Computed effects of side-chain replacements in an antibody Fv bound to an SRPBCC domain-containing protein

A single arginine on a target helix lies where both chains of the antibody meet the surface, and much of the site can be mapped from it. The target is an SRPBCC domain-containing protein from Microbacteriaceae; the binder is an Fv, one heavy-chain and one light-chain variable domain. Every structure and binding effect described here is computed, not measured.

Target sequence: MRLTFSASRTLPASAERVWQLLTEPEQFAVWFGTDQVAVPLDELEMDVRPGGKMRATMRLPGGGEIRWRGVYVEVRAPEFLSMGLSDQPDDDLGVPIEFSLDTVVGGTRLTIVQDRGGFSDEQVERTIAGYGSFLETMDRMLASG

Starting design: VH: QVQLVQSGAEVKKPGSSVKVSCKASGGTSSIPIVSWVRQAPGQGLEWMGWINTVVDKTNYAQKFQGRVIITADESSNTAYMELNSLKSEDTAVYYCAKALVIPGFRPKSPALVAFDIWGQGTMVTVSS VL: DIVLTQTPLSLPVSLGDQASISCRSSQSLLDDDGSSDLHWYLQKPGQSPKLLIYKASNRFSGVPDRFSGSGSGTDFTLKISRVEAEDLGVYFCSQFSFSKPMTFGAGTKLELK

Structure prediction before any mutation:
Amino acid sequence: MRLTFSASRTLPASAERVWQLLTEPEQFAVWFGTDQVAVPLDELEMDVRPGGKMRATMRLPGGGEIRWRGVYVEVRAPEFLSMGLSDQPDDDLGVPIEFSLDTVVGGTRLTIVQDRGGFSDEQVERTIAGYGSFLETMDRMLASG
Amino acid sequence: QVQLVQSGAEVKKPGSSVKVSCKASGGTSSIPIVSWVRQAPGQGLEWMGWINTVVDKTNYAQKFQGRVIITADESSNTAYMELNSLKSEDTAVYYCAKALVIPGFRPKSPALVAFDIWGQGTMVTVSS
Amino acid sequence: DIVLTQTPLSLPVSLGDQASISCRSSQSLLDDDGSSDLHWYLQKPGQSPKLLIYKASNRFSGVPDRFSGSGSGTDFTLKISRVEAEDLGVYFCSQFSFSKPMTFGAGTKLELK
């Protein structure tokens, strides 16, 4: 049996507009960094197609870095995106993270689903909180524009 | 840059309640984790509890269980801490703080969980 | 609860001195990525705490490089290579996890001799 966890938010925009946040580097970099870390565009690579590669760097306060690598698995614009993602250079990417976009009253419900795998309860809570930060940032980006 | 702005100082009588607000502003104003910490005059820091606003989960220090209520209003980016049945030993400066949190995409991925931004503090004085 | 023991509790210095503050945890603070969930704060007189060092050794934005943190697991040290007047105040170590109460050391007051 495979356990998952998820975070979701209804965003005040069309699915196509939310899809641009997920797939266009200049927009991705803003919400992936929130207001806390930098995601430099010159280190961001997003080949959004099945089998396409993703690379991103988060520059932490004070100069630390997290280097992400990923592979897109399913790309069904504007409704569904899945990708493997890891900051470990030799790790397999595991079960893909899934992004689902559903048209609802008030806009688009974006749901992020992740396999629990070997995550502790603590890691699940941290990850859900982090996804909440991403989703709130997306909401603010859409509300201002 | 995000700032946390707390409500103003309060003077309360024993047995009453206080509700302190903590509003995030600036940047994206995302505050998924907010912690409340108090400091009695001349004393160290004492954790009261935290809220995860994404799943509406709270965790309270055992000392305050039953007297503290931590809530949040996402629409206004404001967290609240209510302390009931006040006593003179509850006289303190009350701080809110937000966490810096990064999702872990793999079990060994880094998750940076530090309280990086603190509010200015709210003095609550409990006297007869 | 995880107990953090700071030593010394009071550290009188002259400006220009090197200062060293210790924090010992009753339990290991190692996270799954090999880092330690120990953080250092400075509270200057009349101010709220400010984050100095996160994850044992990483300086927060705007923190001068005369501050350094070291240690892993249970034993941690904060060093100031040359104390300046703006460094005076109370230093706290802290730990946080979602599964356990957040705790603080008792504080170390850095003050002039």

Numbering runs sequentially along each chain as shown. The arginine is Arg126 of the target. Beside it on the target are the acidic Glu122 and Glu125, and nearby is a greasy pocket lined by Phe32, Trp68, Leu85, Ile97, Tyr131 and Phe134. Asp91 and Asp92 form an acidic patch on a target loop. In the starting design, heavy-chain CDR-H3 fills the pocket with Phe105, while light-chain Asp31 forms a salt bridge with Arg126. Each round below tests replacements on the best design so far.

Round 1. The replacements are heavy-chain V54N + heavy-chain R106E + light-chain S97N. Binding is predicted to deteriorate greatly versus the starting design, which is retained. Heavy-chain Arg106, in CDR-H3, had a salt bridge with target Asp91 and packed on Ser86; Glu106 instead lies against Arg116 and Gly117. Heavy-chain Asn54 still packs on the helix, and light-chain Asn97 gains a backbone hydrogen bond to Arg126. Losing the positive charge that faced Asp91 is a likely cost, though the three effects cannot be separated.

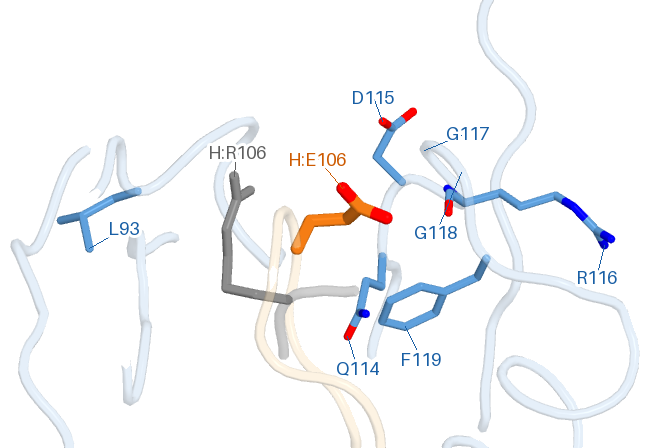
Heavy-chain R106E near target Leu93, Arg116, Gly117 and Phe119, with the old side chain gray, the new one orange and target residues blue. Here and below, any dashes link polar atoms that lie close in one sampled model; only those that persist from model to model count as bonds in the text.

Round 2. The replacements are heavy-chain T28I + heavy-chain I31L + heavy-chain G104N. As a result, affinity toward the target is predicted to be gained, and the triple variant becomes the best design so far. In CDR-H1, Ile28 gives up a backbone hydrogen bond to target Arg140 but packs on Thr137, Arg140 and Met141, while Leu31 gains a backbone hydrogen bond to Glu136. In CDR-H3, Asn104 keeps the backbone hydrogen bonds of Gly104 to Gln114 and Thr127. Its new side chain also hydrogen-bonds to Arg126 and packs on Phe119 and Gln123. These added contacts plausibly help, but no one replacement can be credited.

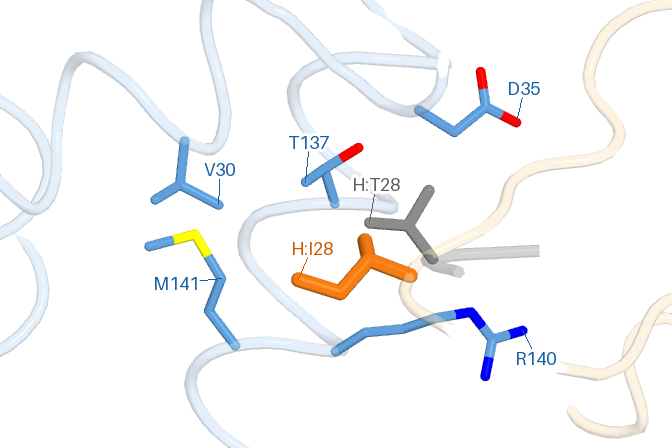
Heavy-chain T28I with target Val30, Asp35, Thr137, Arg140 and Met141.

Round 3. The replacements are heavy-chain A99L + heavy-chain A111G, both in CDR-H3. The grip of this variant on the target is predicted neither to tighten nor to loosen, and the best design so far stays as it was. Residue 99 has no lasting contact with the target as either alanine or leucine. Ala111 packed on target Arg126, whereas Gly111 only grazes it. The small size of the lost methyl group may explain why so little changes.

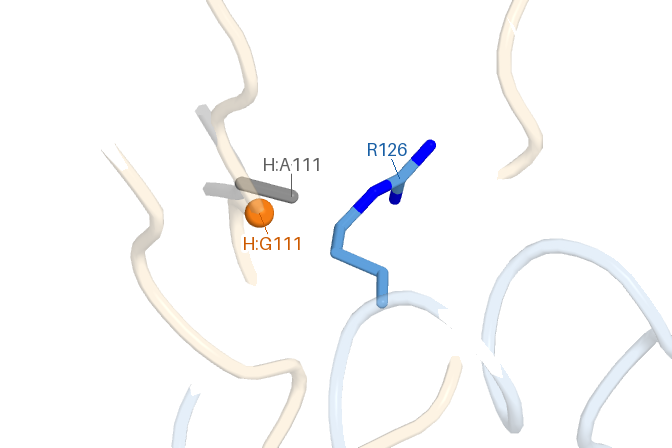
Heavy-chain A111G beside target Arg126.

Round 4. The replacements are heavy-chain N52R + light-chain S99T. Binding is predicted to improve over the best design so far, and both replacements are carried forward. In CDR-H2, Asn52 made only slight contact with the target helix; Arg52 forms a salt bridge with Glu125, hydrogen-bonds to its backbone, and packs on Ile128 and Ala129. In CDR-L3, Thr99 hydrogen-bonds to Glu122 through both backbone and side chain, where Ser99 had only a light touch. Opposite charges meeting at Glu125 probably contribute, but the share owed to Thr99 is unknown.

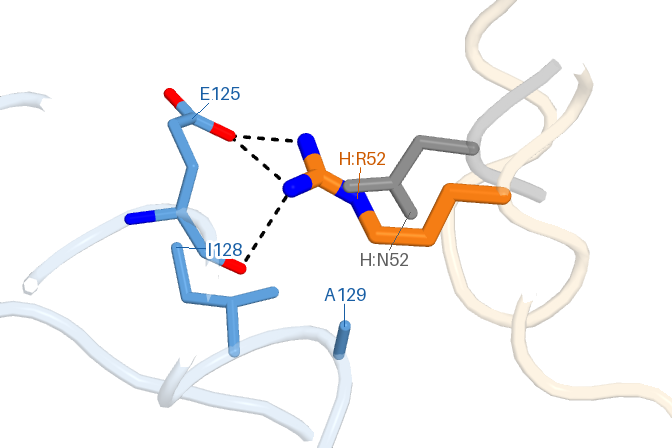
Heavy-chain N52R with target Glu125, Ile128 and Ala129.

Round 5. The replacements are heavy-chain P32Y + heavy-chain V54H + heavy-chain P103S. As a result, affinity toward the target is predicted to be lost by a wide margin, and the best design so far is kept. Pro103, in CDR-H3, packed on target Thr127, Gly130, Tyr131 and Phe134; Ser103 reaches only Thr127. Tyr32 packs on Ala129 and Gly132 instead of Ser133, while His54 leaves Gly132 and finds Ser8 and Arg9. A small polar serine is probably a poor substitute for proline against Tyr131 and Phe134, although the other two replacements may also do harm.

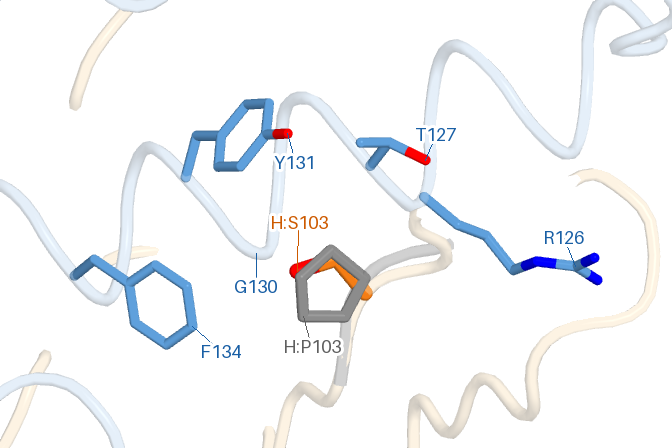
Heavy-chain P103S with target Arg126, Thr127, Gly130, Tyr131 and Phe134.

Round 6. The replacements are heavy-chain I117N + light-chain Y54R. The grip of this variant on the target is predicted to loosen greatly, so neither replacement is kept. Light-chain Tyr54, a framework residue, packed on target Pro61 and hydrogen-bonded to its backbone; Arg54 makes only passing contact there. Heavy-chain Ile117, at the end of CDR-H3, had merely brushed Gln36, and Asn117 has no lasting contact. Loss of the aromatic ring from Pro61 is a plausible cost, but the contacts do not clearly account for so large a drop.

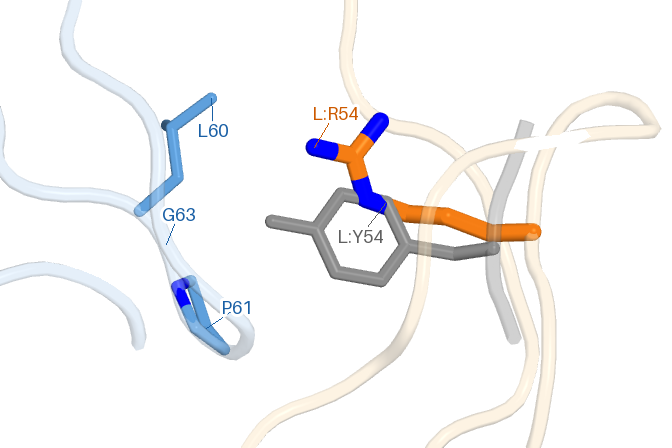
Light-chain Y54R near target Leu60, Pro61 and Gly63.

Round 7. The replacements are heavy-chain S30N + heavy-chain P107D. Binding is predicted to deteriorate greatly versus the best design so far, which remains in place. Pro107, in CDR-H3, packed on target Gly118 and Phe119 and made a backbone hydrogen bond to Gln123; Asp107 keeps only a faint touch on Gln123. In CDR-H1, Asn30 loses the hydrogen bond of Ser30 to Ser133. The modelled binder also shifts on the target. A charged side chain probably suits the surface of Phe119 less well than proline, but the shift blurs the cause.

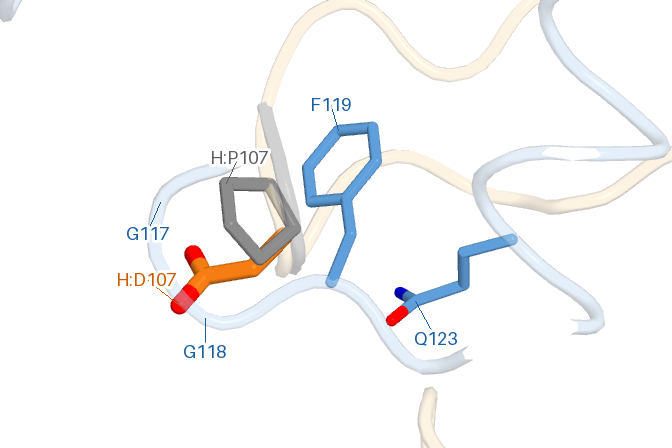
Heavy-chain P107D with target Gly117, Gly118, Phe119 and Gln123.

Round 8. The replacements are heavy-chain L100F + light-chain D32S. As a result, affinity toward the target is predicted to be gained, and this variant becomes the best design so far. In CDR-H3, Phe100 still packs on target Gln36 and Pro61, though it gives up Val37. In CDR-L1, Ser32 preserves the hydrogen bond of Asp32 to Gln123 without the negative charge. Elsewhere, heavy-chain Asp116 gains a hydrogen bond to Gln36 but lies close to the like-charged Asp35. The listed contacts change too little to explain the gain.

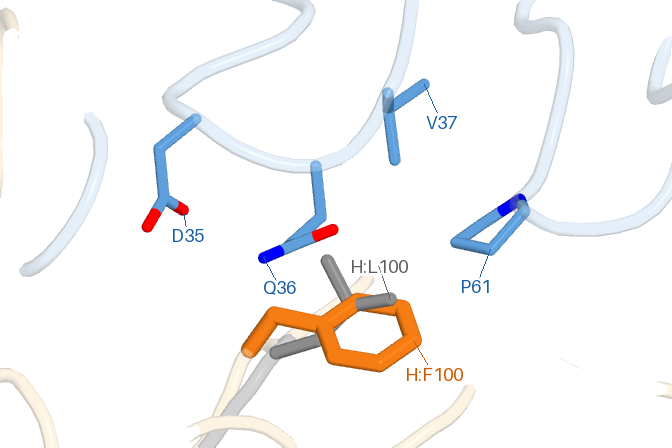
Heavy-chain L100F with target Asp35, Gln36, Val37 and Pro61.

Round 9. The replacements are heavy-chain N104S + heavy-chain L112M + light-chain Y54R. The grip of this variant on the target is predicted to loosen, and the best design so far is unchanged. Ser104 keeps the backbone hydrogen bonds to target Gln114 and Thr127 but loses the side-chain hydrogen bond to Arg126 and the packing on Gln123. Met112 gains packing on Leu60 and Ile66, while light-chain Arg54 again lacks the contacts of Tyr54 with Pro61. Serine's shorter side chain may be part of the cost, alongside the loss of Tyr54.

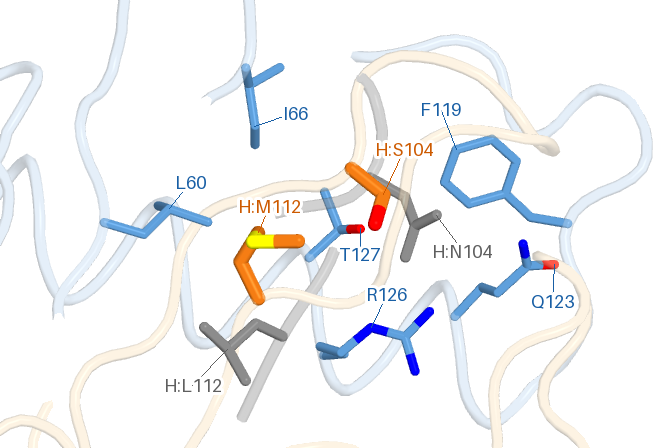
Heavy-chain N104S + L112M with target Leu60, Ile66, Phe119, Gln123, Arg126 and Thr127.

Round 10. The replacements are heavy-chain P107G + heavy-chain A111D, both in CDR-H3. Binding is predicted to deteriorate greatly versus the best design so far, and neither replacement is adopted. Gly107 retains the backbone hydrogen bond to target Gln123 but no longer packs on Gly118 and Phe119. Asp111 still packs on Arg126, as Ala111 did. With no side chain, glycine cannot replace proline's packing, which probably matters, but the part played by Asp111 remains open.

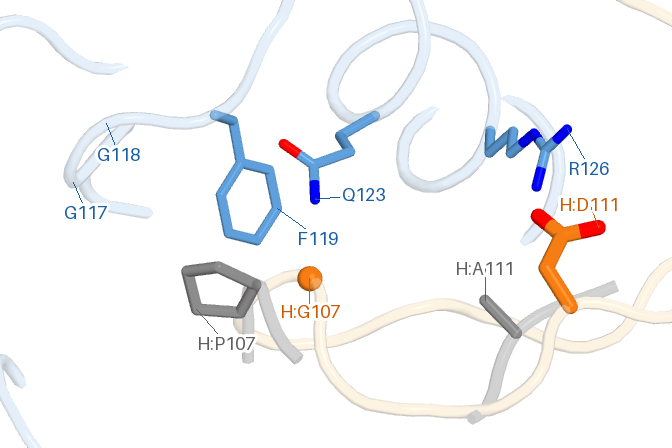
Heavy-chain P107G + A111D with target Gly117, Gly118, Phe119, Gln123 and Arg126.

Round 11. The replacements are heavy-chain S30F + heavy-chain F105Y + light-chain T99I. As a result, affinity toward the target is predicted to be lost by a wide margin, and the best design so far stands. Tyr105 still packs on target Trp68, Leu85, Ile97 and Tyr131, but loses Phe32, Phe134 and the backbone hydrogen bond to Gln114. Phe30 packs on Ser133 and Glu136 without the former hydrogen bond, and light-chain Ile99 loses both hydrogen bonds to Glu122. Tyrosine's polar hydroxyl probably fits the greasy pocket poorly, but the losses are shared among three sites.

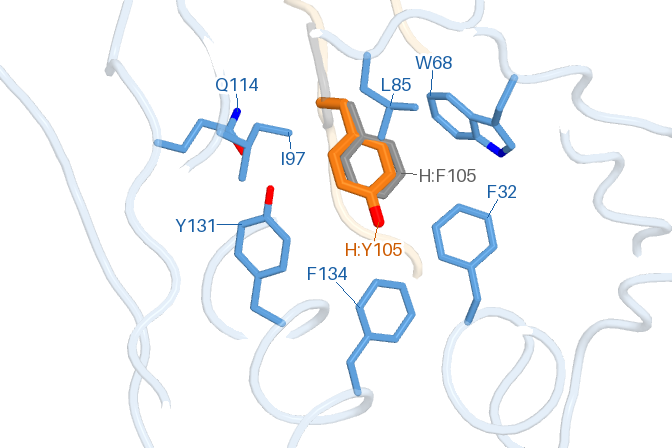
Heavy-chain F105Y in the pocket of target Phe32, Trp68, Leu85, Ile97, Tyr131 and Phe134, near Gln114.

Round 12. The replacements are heavy-chain F100P + heavy-chain N104L. The grip of this variant on the target is predicted to loosen, and both replacements are dropped. Pro100 packs on target Gln36 but no longer on Pro61. Leu104 keeps the backbone hydrogen bonds and packs on Phe119, Gln123 and Arg126, yet cannot hydrogen-bond to Arg126 through its side chain. Loss of that polar partner is a reasonable suspect, though the change at position 100 may weigh as much.

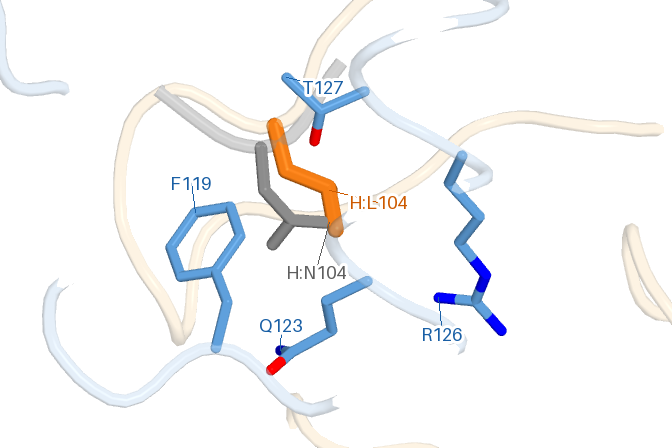
Heavy-chain N104L with target Phe119, Gln123, Arg126 and Thr127.

Round 13. The replacements are heavy-chain R106Q + light-chain S97T. Binding is predicted to deteriorate greatly versus the best design so far, which is retained. Arg106 now forms salt bridges with both target Asp91 and Asp92; Gln106 hydrogen-bonds to the backbone of Leu85 and Leu93 instead. Light-chain Thr97 loses the hydrogen bond of Ser97 to Glu122. Glutamine is polar but uncharged, so it probably cannot compensate for the lost salt bridges.

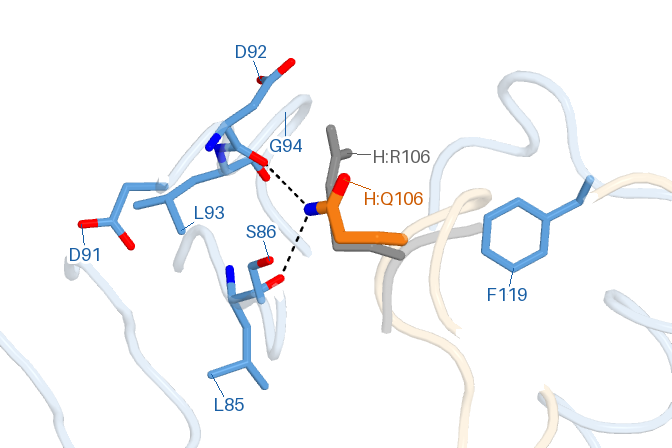
Heavy-chain R106Q with target Leu85, Ser86, Asp91, Asp92, Leu93, Gly94 and Phe119.

Round 14. The replacements are heavy-chain R52L + heavy-chain F105M. As a result, affinity toward the target is predicted to be lost, and the best design so far remains. Leu52 packs on target Ala129 but has neither the salt bridge nor the hydrogen bond to Glu125. Met105 keeps the backbone hydrogen bond to Gln114 and most of the pocket, losing Ile97. The missing charge at position 52 and the missing aromatic ring at 105 are both plausible causes, and this round cannot separate them.

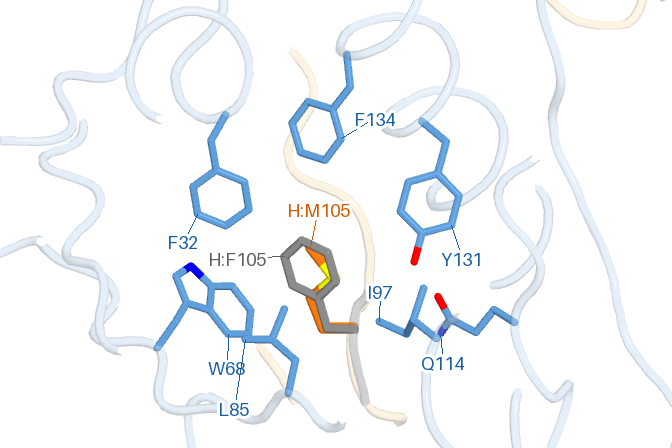
Heavy-chain F105M with target Phe32, Trp68, Leu85, Ile97, Gln114, Tyr131 and Phe134.

Round 15. The replacements are heavy-chain P110V + heavy-chain L112V + light-chain D37F. The grip of this variant on the target is predicted to loosen greatly, and none of the three is kept. Val110 still packs on target Ile66 and gains a backbone hydrogen bond to Asp87, Val112 packs on Leu60, and light-chain Phe37 has no lasting contact. Heavy-chain Arg52, itself unaltered, loses its packing on the helix and its hydrogen bond to the Glu125 backbone. The local contacts do not explain the size of the loss.

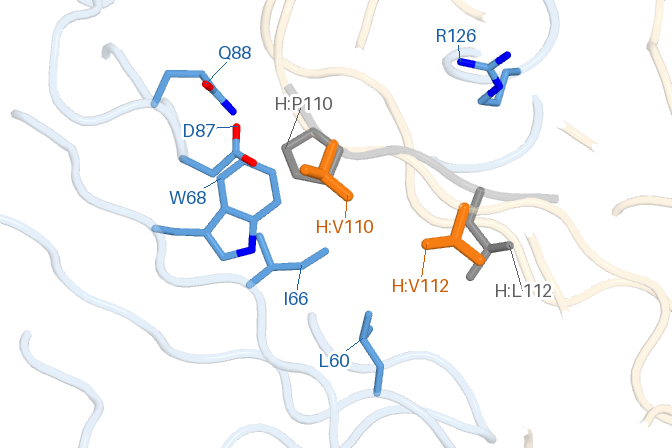
Heavy-chain P110V + L112V with target Leu60, Ile66, Trp68, Asp87, Gln88 and Arg126.

The best design overall is the variant from Round 8, which also carries the replacements kept from Rounds 2 and 4. It is predicted to bind far better than the starting design.

Final design: VH: QVQLVQSGAEVKKPGSSVKVSCKASGGISSLPIVSWVRQAPGQGLEWMGWIRTVVDKTNYAQKFQGRVIITADESSNTAYMELNSLKSEDTAVYYCAKAFVIPNFRPKSPALVAFDIWGQGTMVTVSS VL: DIVLTQTPLSLPVSLGDQASISCRSSQSLLDSDGSSDLHWYLQKPGQSPKLLIYKASNRFSGVPDRFSGSGSGTDFTLKISRVEAEDLGVYFCSQFSFTKPMTFGAGTKLELK

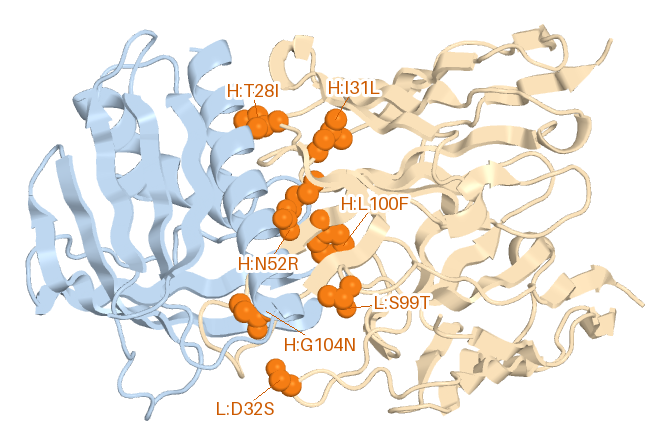
The whole final complex, target pale blue and binder pale orange, with side chains that differ from the start as orange spheres.

What this target wants from a binder, as far as the predictions show, is a CDR-H3 that pairs a greasy anchor with a positive charge. They favor phenylalanine at heavy-chain 105 in the aromatic pocket, arginine at 106 facing Asp91 and Asp92, and proline at 103 and 107. Asparagine at 104, able to reach Arg126, is favored over the glycine, serine and leucine tried. Around this core, they favor arginine at heavy-chain 52 against Glu125, tyrosine at light-chain 54 against Pro61, and a small hydroxyl-bearing residue at light-chain 99 near Glu122. The predictions advise against removing the charge at 106, adding a hydroxyl at 105, or trading either CDR-H3 proline for a smaller or charged residue. Since every round combined replacements, each of these preferences is an inference from grouped changes, firmest where different replacements at one position all did poorly, as at 105, 106 and 107.